# Mutating an antibody Fv against a Bacteroidales virulence protein

The target, a Bacteroidales virulence protein or one domain of it: MKRATITMDGSGRVAVPSDIANVWMSEMELVTLFDVIAPTLRAAVRAVYRSGVLQSCEVERRIRLPNGYYLEVYALPMVMALAFRINTSNAARVRNVLLERLCLRKDRQMLWLSLGETSFYLCPNPTQTCLCDA

The starting Fv: VH: QVQLVQSGAELKKPGASVKLSCKASGYTSTDSLVSWVKQATGQGLEWIGEIDTEDDDTYYNEKFKGRATLTADKSTSTAYMELRSLRSEDSAVYFCARVFFSSNSAIWGTGTTVTVSS VL: DIQMTQSPSSLSASVGDRVTITCKASDHIDKLLAWYQQKPGQAPRLLISGASKLHTGVPSRFSGSGTGKDYTLTISSLQPEDFATYYCQQWNPYTETFGGGTKVEIK

Predicted starting complex, target first:
């Protein structure tokens, strides 16, 4: 499975892929992105699930690596949720870039303009291909 | 600064139980993972288990299942480890380590010495 | 559970020596591995996380590397304060097993 990731270079510049809907990131990639240790990331993931805003079946997927091993990966909604819960300078930069990307992307966002009021229609969530198999 | 204060040394007889505490001070946060680690004199580190203090989910090293019970009290920011049916090989220093999701580091307690002798 | 085999169990070295310690995991751990230093009577101190990332305040003479199952801690020029016991630990979300430790002693 070909997937995209969000990365940060040595100067703190966040690189967001053009196909943001295909973002799937491993625990190690998230640990690196947010500049935390693995237990901190795990605590944040558990807190997201406990809040009920996301369910693991919606945002987790196993992918088979070329060497035959499986890698657990998280979808963009989880990456965003973590960016808002983790308190590091890296997380703050990721939050800002993702928000700018979502709010300013013309092809993925519509704004409803009404005289005398403000209404927003955010881009639809990407179609999830990893669903809960109940 | 967050500090972990562990309970004092314990002297126990074989067959008894011990309940150790690990209190976080300087924070009111409740979202943490608390791990417990055993170190017998002159020996290596051995992971006992961990507890997620938000929902009390626990995970245990198979070696300690059935004898160890991890609990937490969110109102006092204190985690507990109870070890039952003590044996002489349970004589060790027991460390707690906490990871808060708002922090990028693990914080270790200074350890509690448990001595089991007949 | 993932087993961590650490070697050597002990070594003798002199100040200025390059020291290499290895850990082998029983299954792939995707670089979710930490290295700790422990001096007698003290709690362990985190040195390296994510296999290769130096923790804040750790001297640059410490480095880590590895992928898959095989991981290495290197001390490029041993200092007097580096005589201690070193442990690897894998950070599986539900199990966090340690290697057996490596005692670094003065020659």
């Amino acid at each position: 499975m070909k997937r995209a990731t969000i990365t940060m270079d040595g100067s703190g510049r966040v690189a967001v892929p053009s196909d943001i809907a295909n973002v799937w990131m491993s625990e190690m990639e998230l640990v690196t992105l947010f500049d935390v240790i693995a237990p901190t990331l795990r605590a944040a993931v558990r807190a997201v699930y406990r809040s009920g805003v996301l369910q693991s079946c919606e945002v987790e997927r196993r992918i088979r690596l070329p060497n035959g091993y499986y890698l657990e990966v998280y979808a963009l909604p989880m990456v965003m949720a973590l960016a808002f819960r983790i308190n590091t300078s890296n997380a703050a930069r990721v939050r800002n870039v993702l928000l700018e990307r979502l709010c300013l992307r013309k092809d993925r966002q519509m704004l409803w303009l009404s005289l005398g009021e403000t209404s927003f229609y955010l881009c639809p969530n990407p179609t999830q291909t990893c669903l809960c198999d109940a | 600064q967050v500090q972990l204060v562990q309970s004092g040394a314990e002297l126990k007889k074989p067959g008894a139980s011990v309940k150790l505490s690990c209190k976080a001070s300087g924070y009111t946060s409740t979202d943490s993972l608390v791990s417990w680690v055993k170190q017998a004199t002159g020996q290596g580190l051995e992971w006992i288990g961990e507890i997620d203090t938000e929902d009390d989910d626990t995970y245990y090293n198979e070696k300690f299942k059935g004898r160890a019970t991890l609990t937490a009290d969110k109102s006092t920011s204190t985690a507990y480890m109870e070890l039952r049916s003590l044996r002489s090989e349970d004589s060790a220093v027991y460390f707690c380590a906490r990871v808060f999701f708002s922090s990028n580091s693990a914080i270790w307690g200074t350890g509690t010495t448990v001595t089991v002798s007949s | 559970d993932i087993q961590m085999t650490q070697s050597p169990s002990s070594l003798s070295a002199s100040v200025g020596d390059r020291v290499t310690i290895t850990c082998k995991a029983s299954d792939h751990i995707d670089k979710l591995l930490a290295w700790y230093q422990q001096k007698p009577g003290q709690a362990p101190r985190l040195l390296i996380s994510g296999a290769s990332k130096l923790h804040t305040g750790v001297p640059s003479r410490f480095s880590g590397s590895g992928t898959g199952k095989d991981y290495t801690l290197t001390i490029s020029s041993l200092q007097p304060e580096d005589f201690a016991t070193y442990y690897c630990q894998q950070w599986n979300p539900y199990t966090e097993t340690f290697g057996g430790g490596t005692k670094v002693e003065i020659k």

The site centered on target helix residues A38 to R50, where small side chains lay among the positively charged R42, R46 and R50. It was flanked by loop residues D35 to I37 and a patch comprising E27, M28, Y69 and L71.

HC and LC mark the binder's heavy and light chains, each numbered sequentially; unprefixed residues belong to the target. Nothing was assayed, and every structure and effect on binding was a model's prediction. Each candidate was compared with the baseline, the best design up to that point.

## HC F100→L / LC Y94→W

HC F100 grazed T40, and LC Y94 grazed R42 and R46. Predicted binding under these mutations was severely impaired. The candidate had no reliable pose, and such light contacts did not explain the loss.

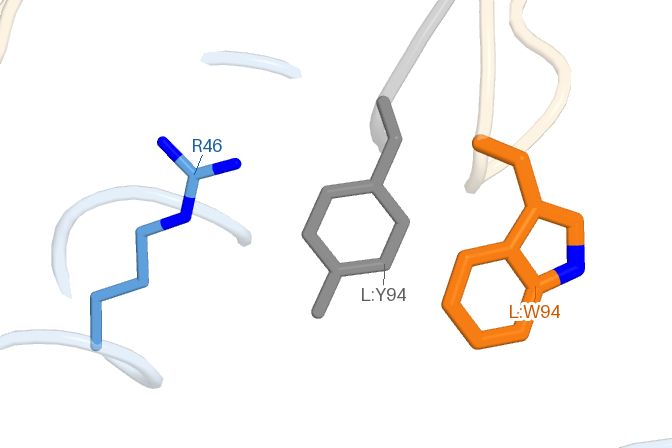
LC Y94→W near R46, overlaid on the earlier pose, with the old side chain gray, the new one orange and the target blue. Each close-up shows one of several predicted models, with close polar atoms joined by dashes; the text counts only contacts that most of the models share.

## LC D30→S / LC P93→T

LC D30 lay against L71, and LC P93 against R42. Calculations indicated that the pair disfavored complex formation. The binding geometry was uncertain, but losing proline may have loosened CDR-L3.

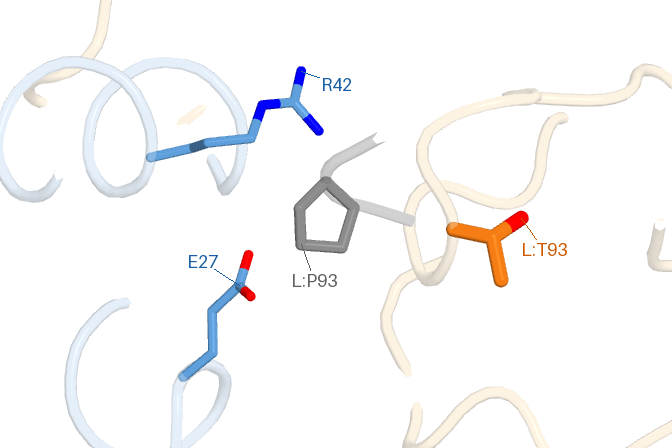
LC P93→T near E27 and R42, overlaid on the earlier pose.

## LC W91→E

LC W91 covered I37, A38 and P39. This candidate was predicted to bind more tightly and became the baseline. The glutamate retained only the A38 contact. A smaller, acidic side chain may have suited the arginine-rich helix, although it showed no salt bridge.

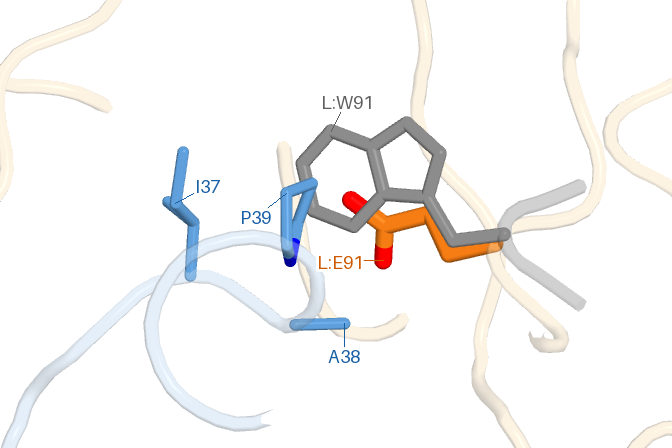
LC W91→E beside I37, A38 and P39.

## LC E91→W / LC N92→D

LC E91 rested on A38, while LC N92 brushed R42. The variant showed a large loss of predicted affinity. No dependable complex emerged. Restoring tryptophan presumably undid the previous gain, though the aspartate may also have contributed.

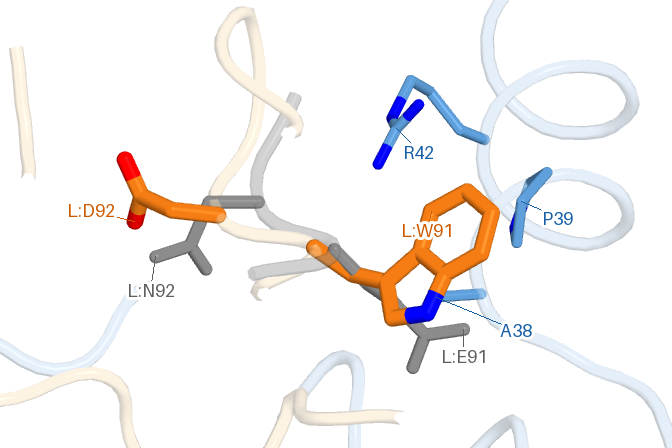
LC E91→W / LC N92→D with A38, P39 and R42.

## LC K53→H / LC Y94→W

LC K53 formed a salt bridge with D35, and LC Y94 skimmed R46. Modelled binding was greatly weakened, and the Fv could not be placed confidently. Histidine, usually neutral, would replace that bridge poorly, but the tryptophan had also appeared in an earlier loss.

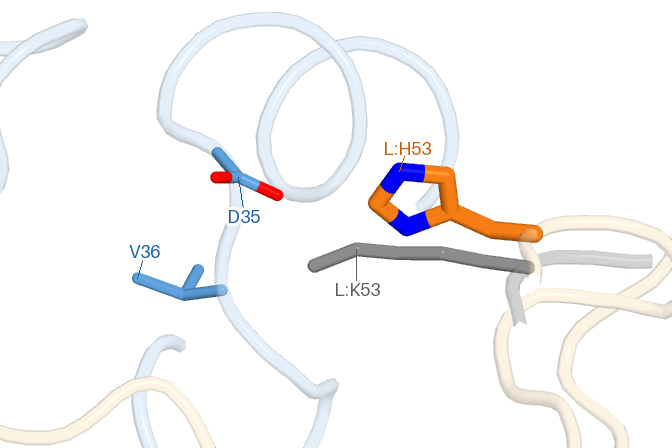
LC K53→H near D35 and V36.

## LC L32→Q / LC P93→S

LC L32 packed against E27 and M28, and LC P93 against R42. Calculations strongly disfavored this complex and left its arrangement unresolved. Either reduced hydrophobic packing or a more flexible loop could have been responsible.

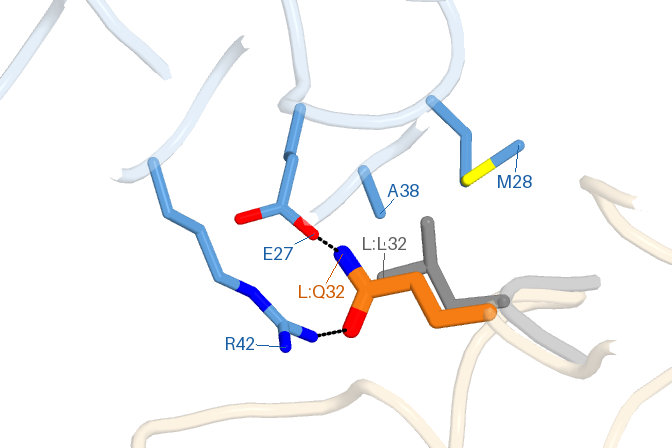
LC L32→Q among E27, M28, A38 and R42.

## HC V99→F / LC D30→Y

HC V99 sat on P39 and T40, and LC D30 on L71. The candidate was expected to bind much more loosely. Its pose was unreliable, so crowding by either larger ring remained a conjecture.

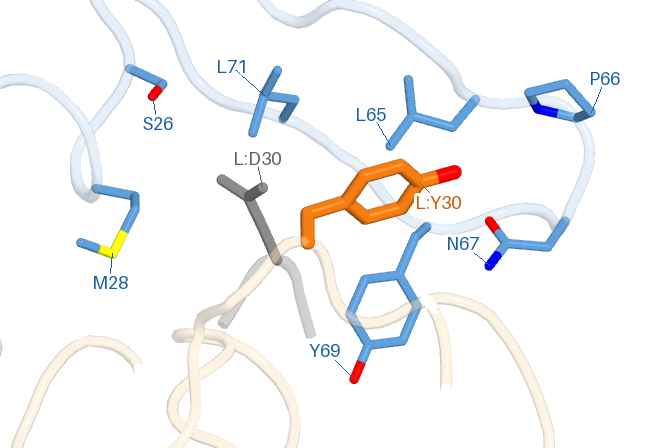
LC D30→Y with surrounding residues, including S26, M28, Y69 and L71.

## LC D30→Y / LC E91→W

LC D30 contacted L71, and LC E91 contacted A38. Predicted affinity fell steeply, with no credible docking. Two acids had given way to bulky aromatics, and reversing the earlier gain at LC position 91 probably accounted for some of the loss.

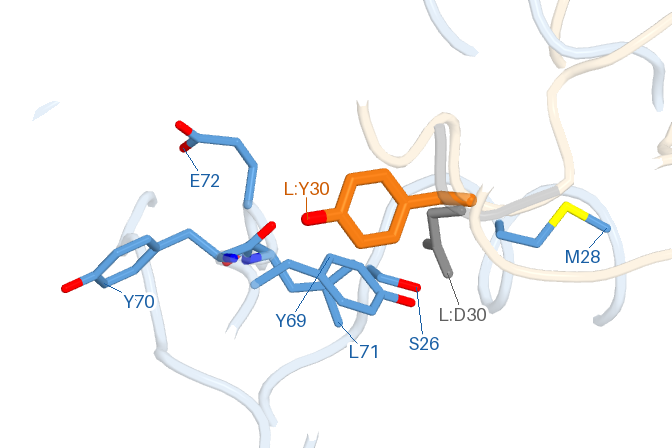
LC D30→Y near S26, M28, Y69 and L71, overlaid on the earlier pose.

## HC V99→H / LC N92→L

HC V99 touched P39 and T40, while LC N92 just reached R42. Predicted binding improved, and both mutations entered the baseline. HC H99 kept only P39, and LC L92 remained peripheral. Meanwhile, HC F101 traded A43 for T40 and I86. CDR-H3 may have settled more favorably, but neither mutation could be credited alone.

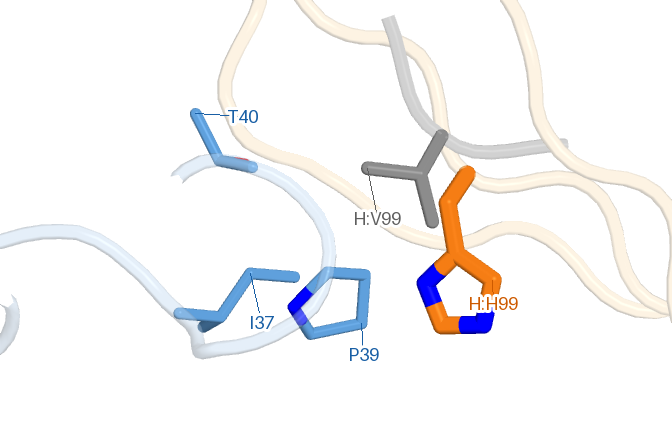
HC V99→H beside I37, P39 and T40.

## HC N104→L / LC E91→I

HC N104 packed against V36 and hydrogen-bonded to T40 and the I37 backbone. LC E91 touched A38, and its backbone hydrogen-bonded to R42. Calculations weighed heavily against complex formation and gave no trustworthy pose. Leucine cannot make asparagine's side-chain hydrogen bonds, and isoleucine removed a charge, so lost polarity was a plausible cause.

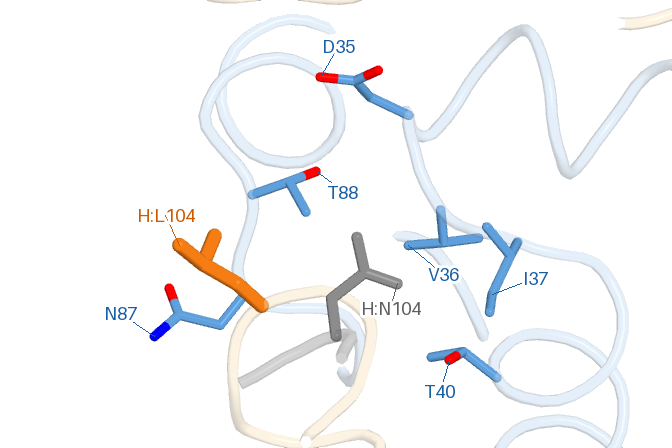
HC N104→L near D35, V36, I37 and T40.

## HC F101→W / LC L32→Y

HC F101 lay against T40, A44 and I86, and LC L32 against E27 and M28. Far looser binding was predicted, without a well-defined complex. Both mutations enlarged residues that were already packed, and either may have exceeded the available room.

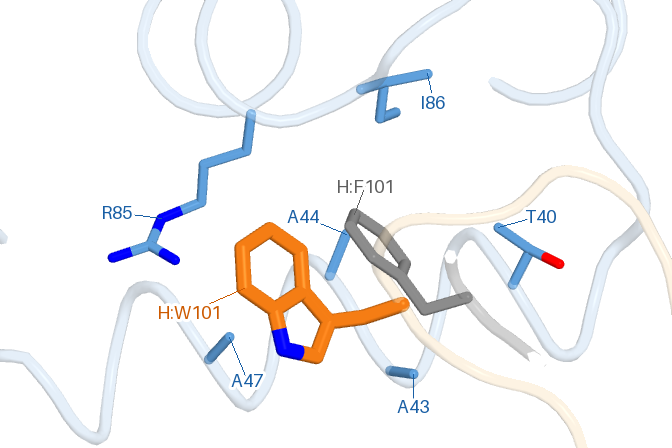
HC F101→W among T40, A43, A44, A47, R85 and I86.

## HC A106→T / LC H55→Q

HC A106 grazed I37, and LC H55 had no consistent target contact. The variant gained predicted affinity and became the baseline. Both new residues touched I37 only lightly, but HC E50 gained a salt bridge with R42, suggesting an indirect benefit.

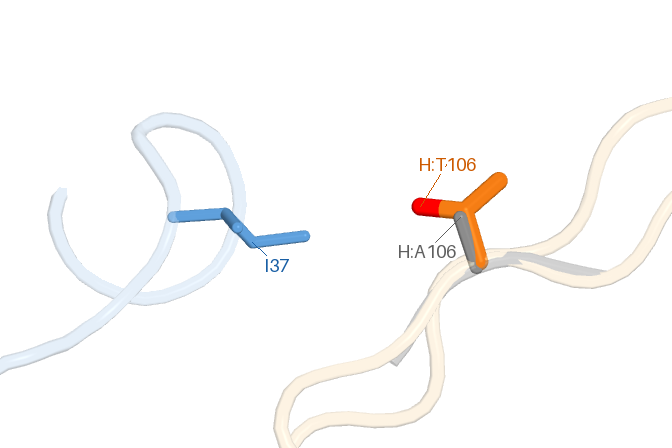
HC A106→T near I37.

## HC D52→S / LC L32→Q

HC D52 formed salt bridges with R46 and R50, while LC L32 packed against E27 and M28. Computed binding was sharply impaired. The serine hardly reached R46, whereas the glutamine kept M28 and hydrogen-bonded to E27. Elsewhere, LC S49 gained I37, but HC E50 lost its R42 bridge and HC F101 left A44 and I86. Lost charge pairing seemed a likely cause, though the glutamine had accompanied a loss before.

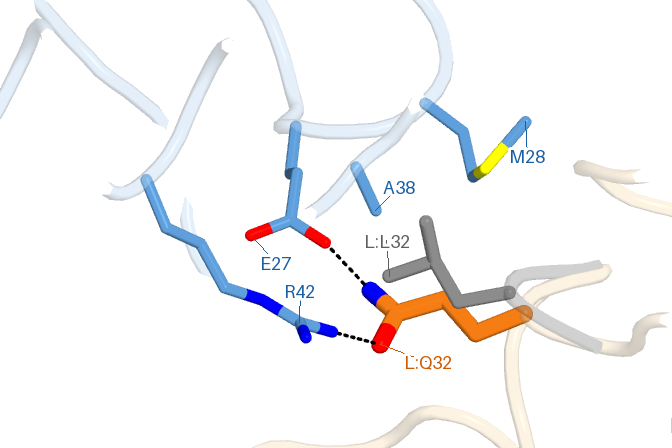
LC L32→Q with E27, M28, A38 and R42.

## LC K31→M / LC K53→R

LC K31 rested on M28, and LC K53 paired with D35. Calculations indicated much less favorable complex formation. Yet both contacts survived, and the arginine added a hydrogen bond to the V36 backbone. HC D57 gained packing with R46 while HC D55 lost packing with R50. These modest changes did not explain so large a drop.

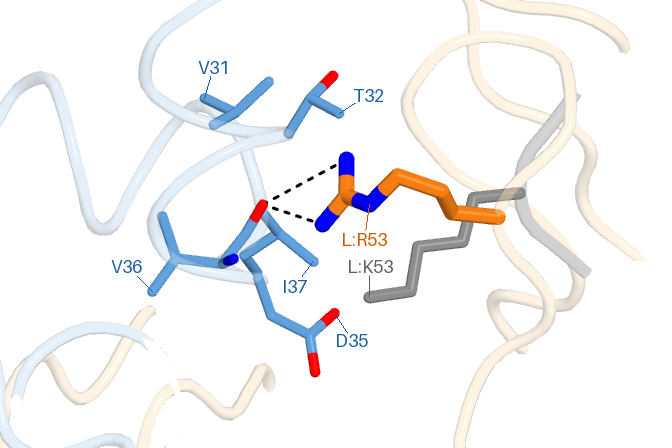
LC K53→R near D35, V36 and I37.

## HC Y59→V

HC Y59 packed against R46. This candidate was predicted to bind far less tightly. Valine still touched R46, but HC D52 lost its bridge to that arginine, HC E54 left R50 and HC F101 left A44. New links from HC D57 to R50 and HC N104 to the D35 backbone apparently did not compensate. The tyrosine may have positioned R46 among the binder's acids.

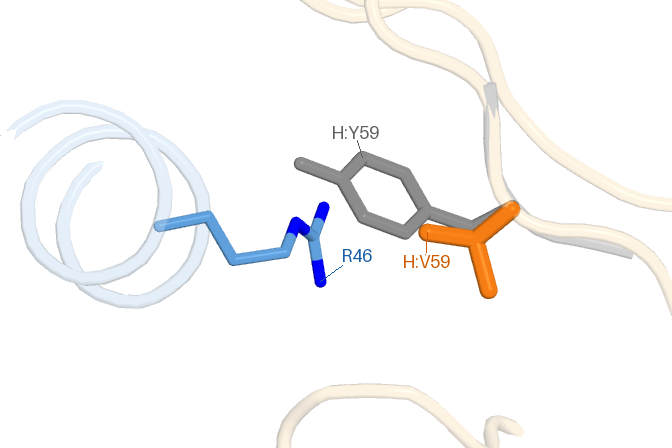
HC Y59→V beside R46, with the old binder overlaid on the new pose.

## LC D30→G / LC K31→Y

LC D30 hydrogen-bonded to S26 and touched L71, while LC K31 lay on M28. Predicted affinity dropped heavily, and no convincing pose was found. Glycine removed the side chain serving S26 and L71, and the pair may have reshaped CDR-L1.

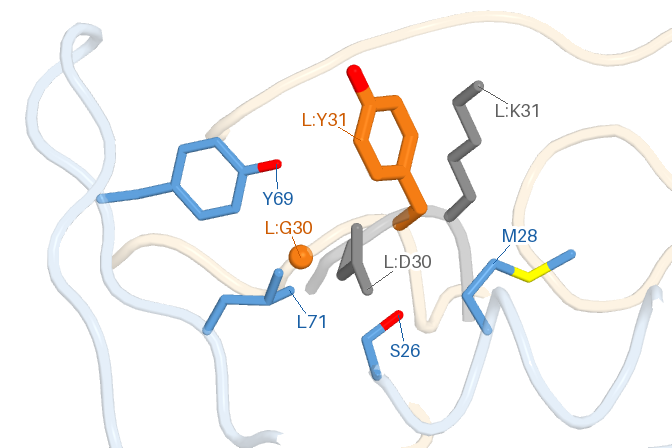
LC D30→G / LC K31→Y with S26, M28, Y69 and L71.

## HC F101→M / HC S105→N

HC F101 contacted T40, A44 and I86, and HC S105 brushed I37. Modelled binding improved, and both mutations were kept. Methionine settled on A43 and A44, and asparagine lightly touched I37 and T40. HC Y59 stopped packing against R46 but held it by a hydrogen bond. A flexible chain may have fitted the alanines better than a ring, although the mutations were not tested separately.

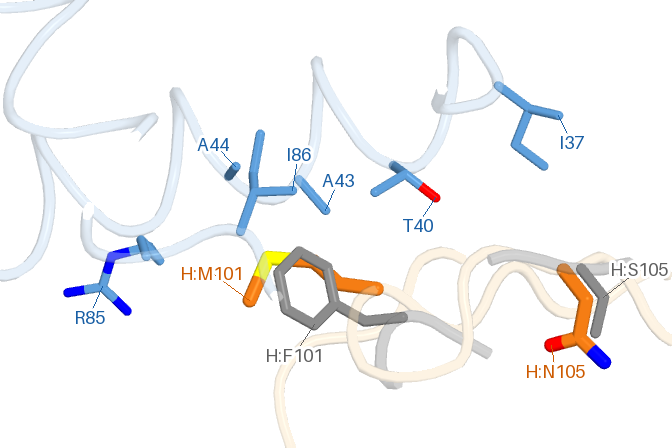
HC F101→M / HC S105→N with I37, T40, A43, A44, R85 and I86.

## The final design

That last candidate was the best overall, with a confidently modelled interface and far better predicted binding than the start. It carried HC V99→H / HC F101→M / HC S105→N / HC A106→T / LC H55→Q / LC W91→E / LC N92→L.

Its sequence: VH: QVQLVQSGAELKKPGASVKLSCKASGYTSTDSLVSWVKQATGQGLEWIGEIDTEDDDTYYNEKFKGRATLTADKSTSTAYMELRSLRSEDSAVYFCARHFMSSNNTIWGTGTTVTVSS VL: DIQMTQSPSSLSASVGDRVTITCKASDHIDKLLAWYQQKPGQAPRLLISGASKLQTGVPSRFSGSGTGKDYTLTISSLQPEDFATYYCQQELPYTETFGGGTKVEIK

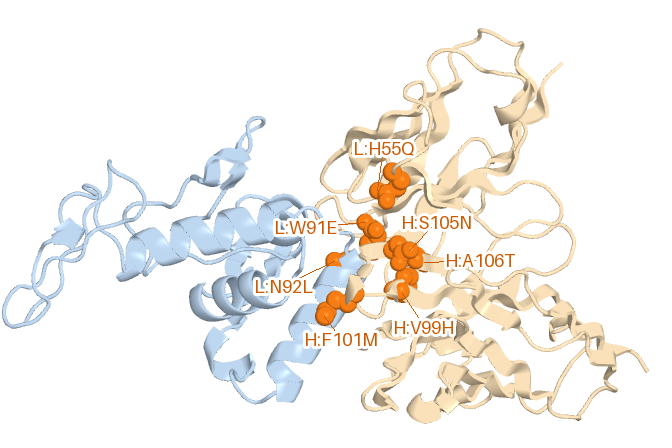
The final complex, with the target pale blue, the binder pale orange and mutated side chains as orange spheres.

## What this target wants from a binder

Above all, the predictions favored acids around the target's arginines. HC E50 and LC E96 paired with R42, while HC D31, HC D52, HC D55 and HC D57 shared R46 and R50. Tyrosine at HC position 59 supported R46 and was strongly preferred to valine.

Along the helix, they favored glutamate over tryptophan at LC position 91, beside A38. The best design also placed HC H99 on P39, flexible HC M101 on A43 and A44, and polar HC N104 against I37 and T40. At the flanks, it retained LC K53 for D35, LC D30 for L71, and LC K31 and LC L32 for packing on M28.

The predictions argued against adding bulky aromatics at packed positions, removing interface acids or hydrogen-bonding side chains, and replacing LC P93. Those cautions came largely from paired mutations, so each individual residue's share remained uncertain.